Reshaping a minibinder against a Microbacteriaceae endonuclease domain

The target is an endonuclease domain-containing protein from Microbacteriaceae, possibly just one domain of it. Its site combines an exposed strand edge with a largely hydrophobic surface formed by strands and helices.

Target sequence: MPGAGLAVRFQQVVAGHRVDALIGERLVVQLDGFAFHSTAADRTRDAAHDRELVARGYTVLRFTYSEVLHRWDVVERSIARAIAQGAHLAR

Starting binder, 67 residues: PRRIRKVVRFRRRDGSPVEIVFEFNIDPDDDEARKLIKLLGILLGAVITYALYGDDAIEAVLRALLA

Here is the predicted structure of the unmutated complex.
């Protein structure tokens, strides 16, 4: 079917790294959610992966576990704004 | 990894058709990640649906994702 379909892929491998969600072609959402006890090394690795994705043309939104559970309004607004700006579309 | 696809179709108030494809890539050997991925997928799907299409589409998307 031609048209304006939207794909949302969870646990997709992108540029050699597994991302929690890929919306459309280019909008990556990462959730820091599985561990309340992430180490500094974990955070450094996550930041490097996010920078690599951005360098390759992806838009990356990263939310903490706390934001997902307690600030859903922030998560919703951020994703909605990115989609409204076309961050999920191919360039 | 196992790939599961859920396709949701509905119409906007102006009559234009919308199709959303949700794809889950599940590691069958990680029960806790599998449960969390499904929960997060439902929540993210609801957020995305609401942001793009408002309340009109939420029930259809939730029904498809929870099935």
């Amino acid at each position: 079917m031609p048209g304006a379909g939207l794909a949302v892929r969870f646990q997709q491998v992108v540029a050699g790294h597994r991302v929690d969600a890929l919306i459309g072609e280019r909008l990556v959402v990462q959730l820091d959610g599985f561990a309340f006890h992430s180490t500094a090394a974990d955070r450094t690795r996550d930041a490097a992966h996010d920078r690599e994705l951005v360098a390759r043309g992806y838009t990356v939104l990263r939310f903490t576990y706390s934001e997902v559970l307690h600030r859903w309004d922030v998560v919703e607004r951020s994703i909605a704004r990115a989609i409204a700006q076309g961050a999920h579309l191919a360039r | 990894p196992r790939r599961i696809r859920k396709v949701v179709r509905f119409r906007r108030r102006d009559g234009s058709p919308v199709e959303i494809v949700f794809e889950f890539n599940i590691d069958p050997d990680d029960d806790e990640a599998r449960k969390l991925i499904k929960l997060l997928g439902i929540l993210l799907g609801a957020v995305i649906t609401y942001a793009l299409y408002g309340d009109d589409a939420i029930e259809a998307v939730l029904r498809a994702l929870l099935a």

The binder's second strand pairs with the target's Leu6, Val8 and Phe10, while its first helix lies against the target's Leu31, Trp72 and Ile83. All structures and outcomes here come from computation, with nothing measured in a lab. Each trial modifies the reference, meaning the best design so far. Residues belong to the binder unless assigned to the target.

1. Problem: Glu19 forms a backbone hydrogen bond with target Leu6, and Phe22 rests on target Val8 and Phe10. What do Glu19 to Met and Phe22 to Ser mean for engagement? Solution: Probably weaker engagement, so both are dropped. No reliable pose emerges. Serine cannot replace the ring's hydrophobic surface, a plausible cause, though the two effects are inseparable.

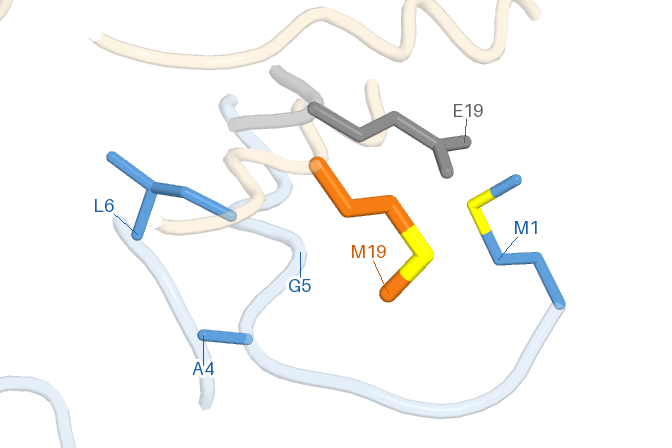
Glu19 to Met, overlaid on the reference pose near target Ala4, Gly5 and Leu6, with the old side chain gray, the new one orange and target residues blue. Each close-up shows one of several predicted models, with close polar atoms joined by dashes; the text goes by what most predictions agree on, which may be fewer bonds.

2. Problem: Leu40, in the helix, touches target Leu31. How does Leu40 to Phe affect affinity? Solution: Predicted affinity hardly moves, and leucine stays. The ring reaches target Phe10, Ala21, Val29 and Leu31, but Tyr50 loses target Glu76, perhaps offsetting the gain.

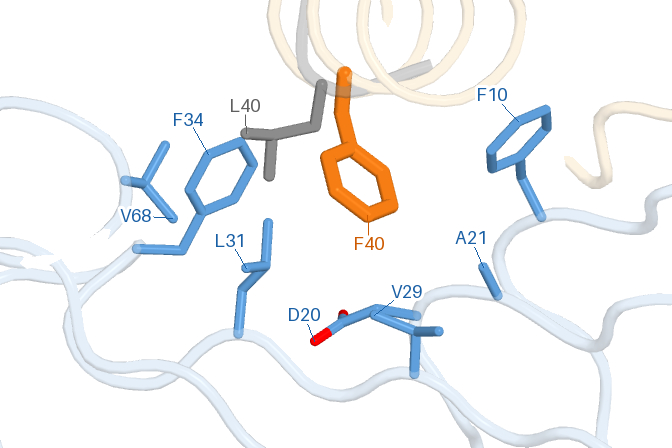
Leu40 to Phe among target Phe10, Ala21, Val29 and Leu31.

3. Problem: The helix's Ile37 sits against target Gln11. Does Ile37 to Arg raise, lower or preserve binding? Solution: It raises predicted binding and becomes the reference. Arginine keeps the contact and adds a hydrogen bond to that glutamine, while Val47 picks up target Val75. A long side chain with a polar tip likely suits this polar neighbor.

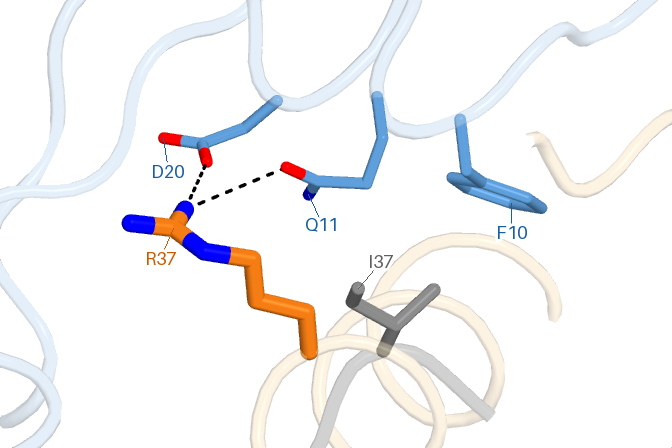
Ile37 to Arg near target Phe10, Gln11 and Asp20.

4. Problem: Ile20 grazes target Leu6 and Val8 from the strand, and Arg37 hydrogen-bonds to target Gln11. What follows for engagement from Ile20 to Ala and Arg37 to Met? Solution: Probably much weaker engagement, and the reference stands. The binder has no dependable placement. Methionine cannot reproduce arginine's bond, but the original isoleucine managed without it, so shrinking position 20 may matter too.

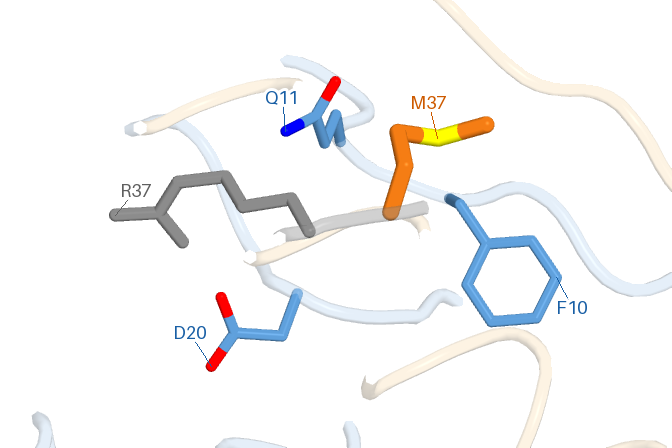
Arg37 to Met near target Gln11 and Asp20.

5. Problem: Ile20 and the helix's Tyr53 both brush target Leu6. What happens to affinity with Ile20 to Val and Tyr53 to Ile? Solution: Predicted affinity decreases, so neither is kept. The pose becomes uncertain, which such faint contacts do little to explain.

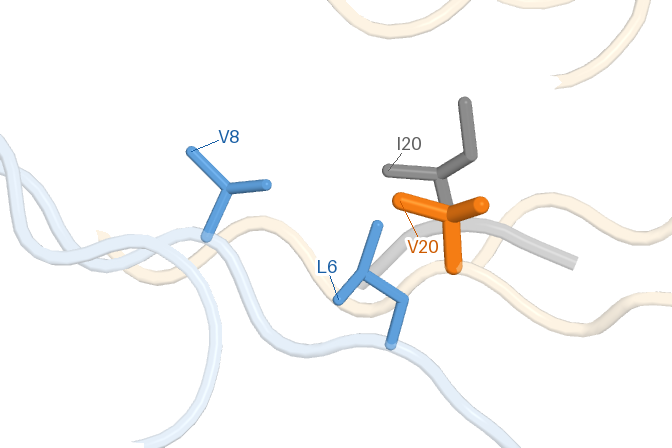
Ile20 to Val beside target Leu6 and Val8.

6. Problem: In the reference, the helix's Leu43 only skims target Val68 and Leu69. Is binding raised, lowered or preserved by Leu43 to Arg? Solution: Modelled binding rises, giving a new reference. Arginine lies against target Trp72, and its flat, charged tip may suit the aromatic ring. Leu44 also gains that tryptophan, Val47 trades target Val75 for Ile79, and Ala51 reaches target Ile83, although Tyr50 leaves target Glu76.

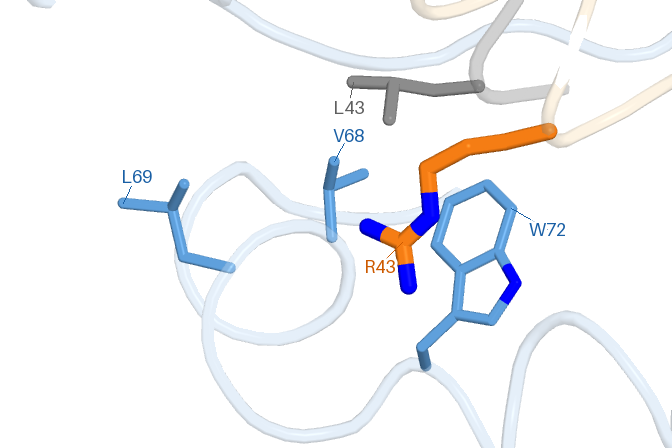
Leu43 to Arg near target Val68, Leu69 and Trp72.

7. Problem: Phe22 covers target Val8 and Phe10, while the helix's Leu44 meets target Phe10, Leu31 and Trp72. How does engagement respond to Phe22 to Arg and Leu44 to Pro? Solution: Probably far weaker engagement, and both are discarded. No convincing complex forms in the prediction. Proline tends to break helices and arginine puts charge on a greasy patch, so either could be responsible.

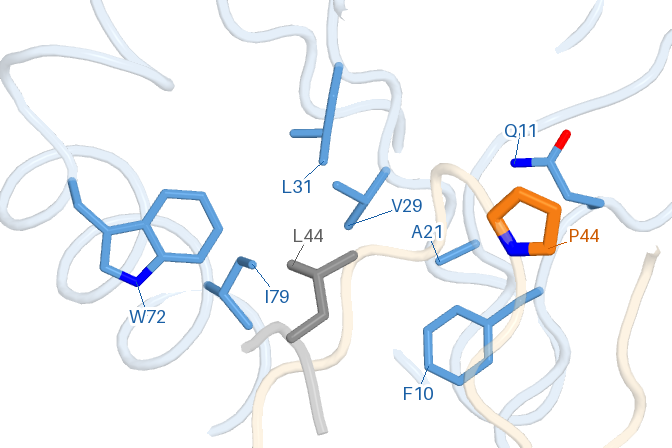
Leu44 to Pro, overlaid on the reference pose by target Phe10, Leu31 and Trp72.

8. Problem: Arg12, in the first strand, just reaches target Pro2, and Leu44 nestles among target Phe10, Leu31 and Trp72. How do Arg12 to Leu and Leu44 to Ile affect affinity? Solution: Predicted affinity increases, and both join the reference. Leu12 has no lasting target contact, and Ile44 keeps the same three partners. Ile20 now settles on target Leu6 as Leu52 leaves it. Subtle repacking may help, but neither substitution can claim the credit.

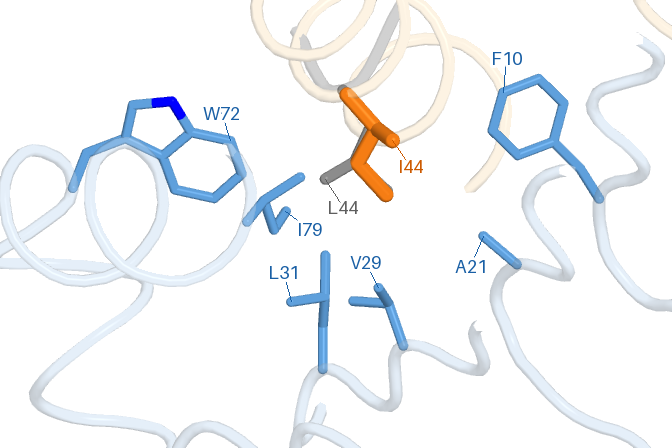
Leu44 to Ile among target Phe10, Leu31 and Trp72.

9. Problem: The helix's Leu36 touches target Phe34, and Leu40 touches target Leu31 and Phe34. Do Leu36 to Met and Leu40 to Val raise, lower or preserve binding? Solution: They sharply lower predicted binding and are dropped. The binder adopts a different pose, with Met36 against target Tyr65 and backbone-bonded to target Gly33, and Val40 on target Phe10. Both positions give up the target's Phe34, suggesting that the leucines help seat the helix.

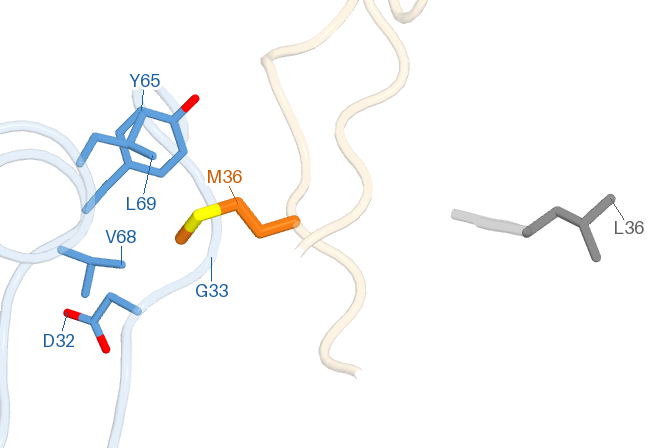
Leu36 to Met near target Gly33 and Tyr65, with the old binder overlaid on the variant's pose.

10. Problem: The strand's Asn25 hydrogen-bonds to the backbone of target Phe10 and touches target Gln11, while Leu40 and Ile44 share target Leu31. What do Asn25 to Tyr, Leu40 to Lys and Ile44 to Phe mean for engagement? Solution: Probably much weaker engagement, leaving the reference unchanged. The placement is unreliable. A lost side-chain hydrogen bond, a buried charge and crowding are all possible causes.

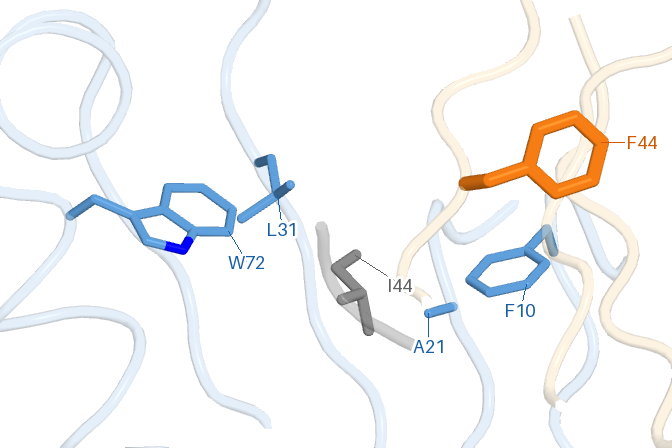
Ile44 to Phe, overlaid on the reference pose by target Phe10, Leu31 and Trp72.

11. Problem: In the pairing strand, Val18 has no regular target partner, and Glu19 bonds to target Leu6 through its backbone. What do Val18 to Ile and Glu19 to Arg do to affinity? Solution: Computed affinity increases, and both carry forward. Ile18 still lacks a partner and Arg19 keeps the backbone bond, so the contacts leave the gain unexplained.

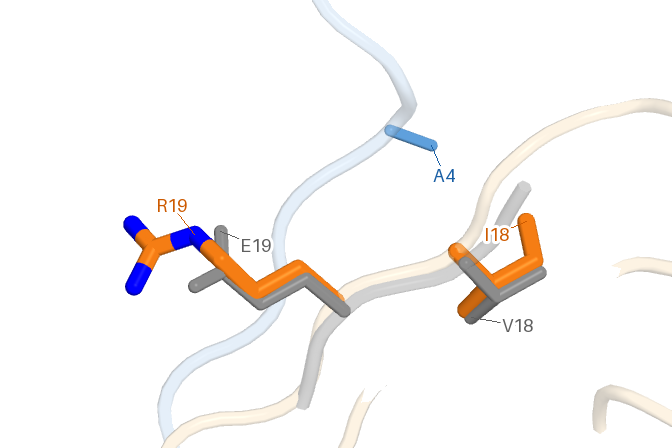
Glu19 to Arg and Val18 to Ile near target Ala4.

12. Problem: Tyr53 now makes no consistent target contact. Does Tyr53 to Phe raise, lower or preserve binding? Solution: It roughly preserves predicted binding, and tyrosine stays. Phenylalanine finds no steady partner either, though Leu40 gains target Val68. The hydroxyl seems to contribute little.

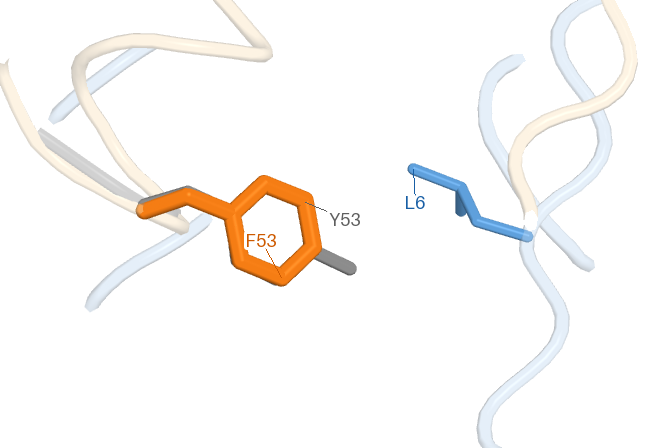
Tyr53 to Phe near target Leu6.

13. Problem: Along the helix, Leu36 rests on target Phe34 and Leu52 on target Ile83. What follows for engagement from Leu36 to Gln and Leu52 to Ile? Solution: Probably far weaker engagement, so both leucines remain. No trustworthy pose appears. Polar glutamine may fit the aromatic neighbor poorly, and isoleucine's branching near the backbone may disturb helix packing.

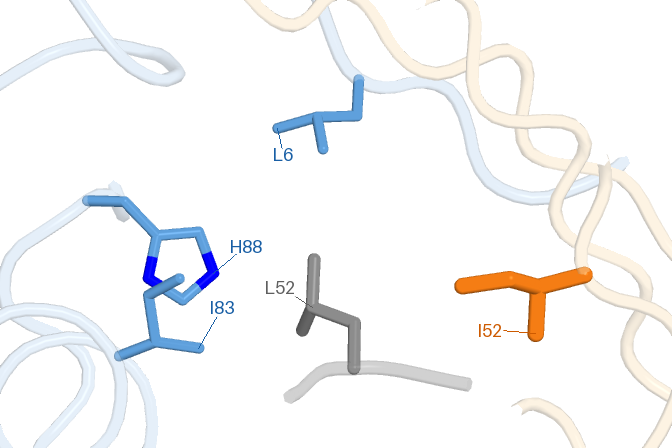
Leu52 to Ile, overlaid on the reference pose near target Leu6, Ile83 and His88.

14. Problem: The strand's Glu23 forms backbone bonds with target Val8 and Phe10 and a salt bridge with target Arg9, while Arg37 bonds to target Gln11. How do Glu23 to Leu and Arg37 to Ser affect affinity? Solution: Predicted affinity falls steeply, and neither is kept. The pose is unresolved. Leucine cannot form the salt bridge and serine is probably too short to reach the glutamine, so two polar links may go at once.

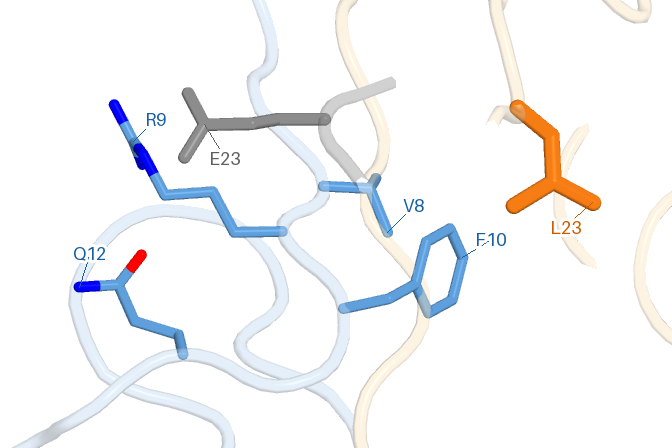
Glu23 to Leu, overlaid on the reference pose beside target Val8, Arg9 and Phe10.

15. Problem: The strand's Phe24 contacts target Phe10, and Leu36 contacts target Phe34. Is binding raised, lowered or preserved by Phe24 to Ile and Leu36 to Trp? Solution: Modelled binding drops greatly, and the reference holds. Ile24 still touches target Phe10, while Trp36 exchanges target Phe34 for Gly33, Tyr65, Val68 and Leu69. The wider reach may not make up for the lost contact, though removing the ring at 24 could also hurt.

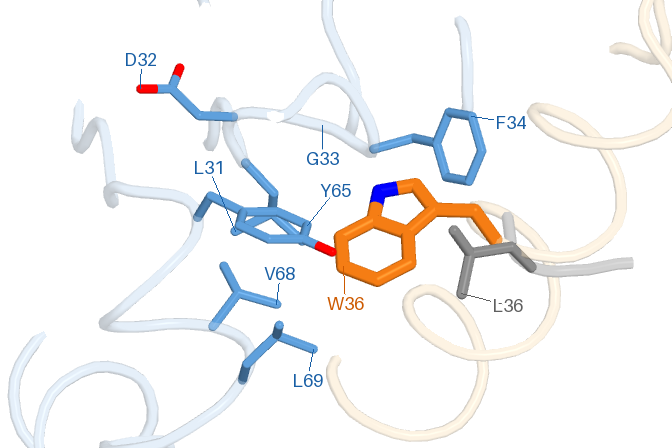
Leu36 to Trp near target Gly33, Phe34, Tyr65, Val68 and Leu69.

16. Problem: Pro1, in a loop, has no stable target contact, the helix's Gly41 grazes target Phe10, and Leu52 rests on target Ile83. How does engagement respond to Pro1 to Met, Gly41 to Glu and Leu52 to Ala? Solution: Probably stronger engagement, and all three are kept. Met1 brushes target Gln11 and Arg18, Glu41 presses on target Phe10, and Ala52 only skims target Leu6 and Ile83. Tyr53 gains target Leu6 and Leu40 gains target Val68, while Phe22 loses target Phe10. Glutamate may fill a gap and steady the helix, but its share is unknown.

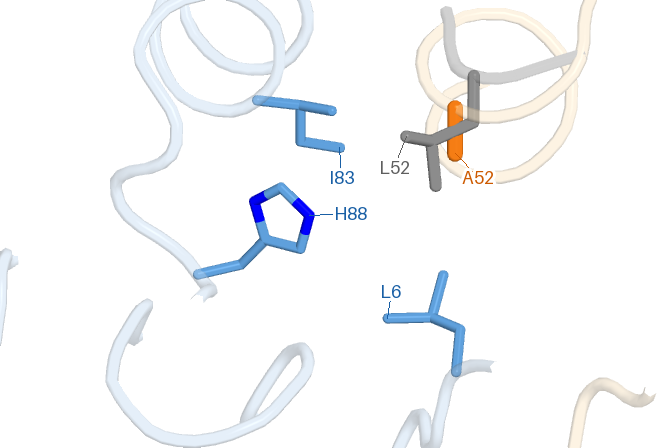
Leu52 to Ala near target Leu6, Ile83 and His88.

The best design combines the substitutions from trials 3, 6, 8, 11 and 16. Its predicted binding is far better than the starting binder's, with a confidently modelled interface.

Final sequence: MRRIRKVVRFRLRDGSPIRIVFEFNIDPDDDEARKLRKLLEIRIGAVITYAAYGDDAIEAVLRALLA

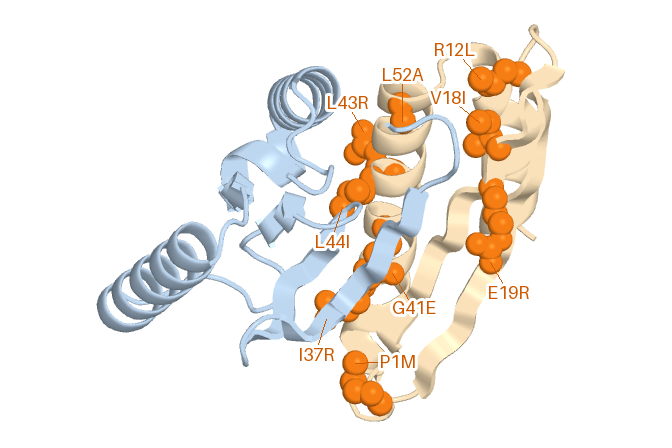
The whole final complex, with the target pale blue, the binder pale orange and side chains that differ from the start as orange spheres.

For this target, the predictions favor a binder strand whose positions 19, 21, 23 and 25 pair through their backbones with target Leu6, Val8 and Phe10. Hydrophobic Ile20, Phe22 and Phe24 cover those same residues, while polar Glu23 and Asn25 meet target Arg9 and Gln11.

On the helix, they favor leucines at 36 and 40 against target Phe34, isoleucine at 44 among target Phe10, Leu31 and Trp72, and nonpolar Val47, Ile48 and Ala51 toward target Ile79 and Ile83. The best-isolated gains come from arginines at 37 and 43, beside target Gln11 and Trp72, although the final model retains only Arg37's packing contact.

The predictions argue against shrinking Ile20, replacing Phe22 with a polar residue, changing Leu36, stripping Glu23's charge or putting proline in the helix. These cautions all come from combined substitutions, so each is tentative. Extra bulk also deserves care, since reaching more target residues does not by itself improve predicted binding.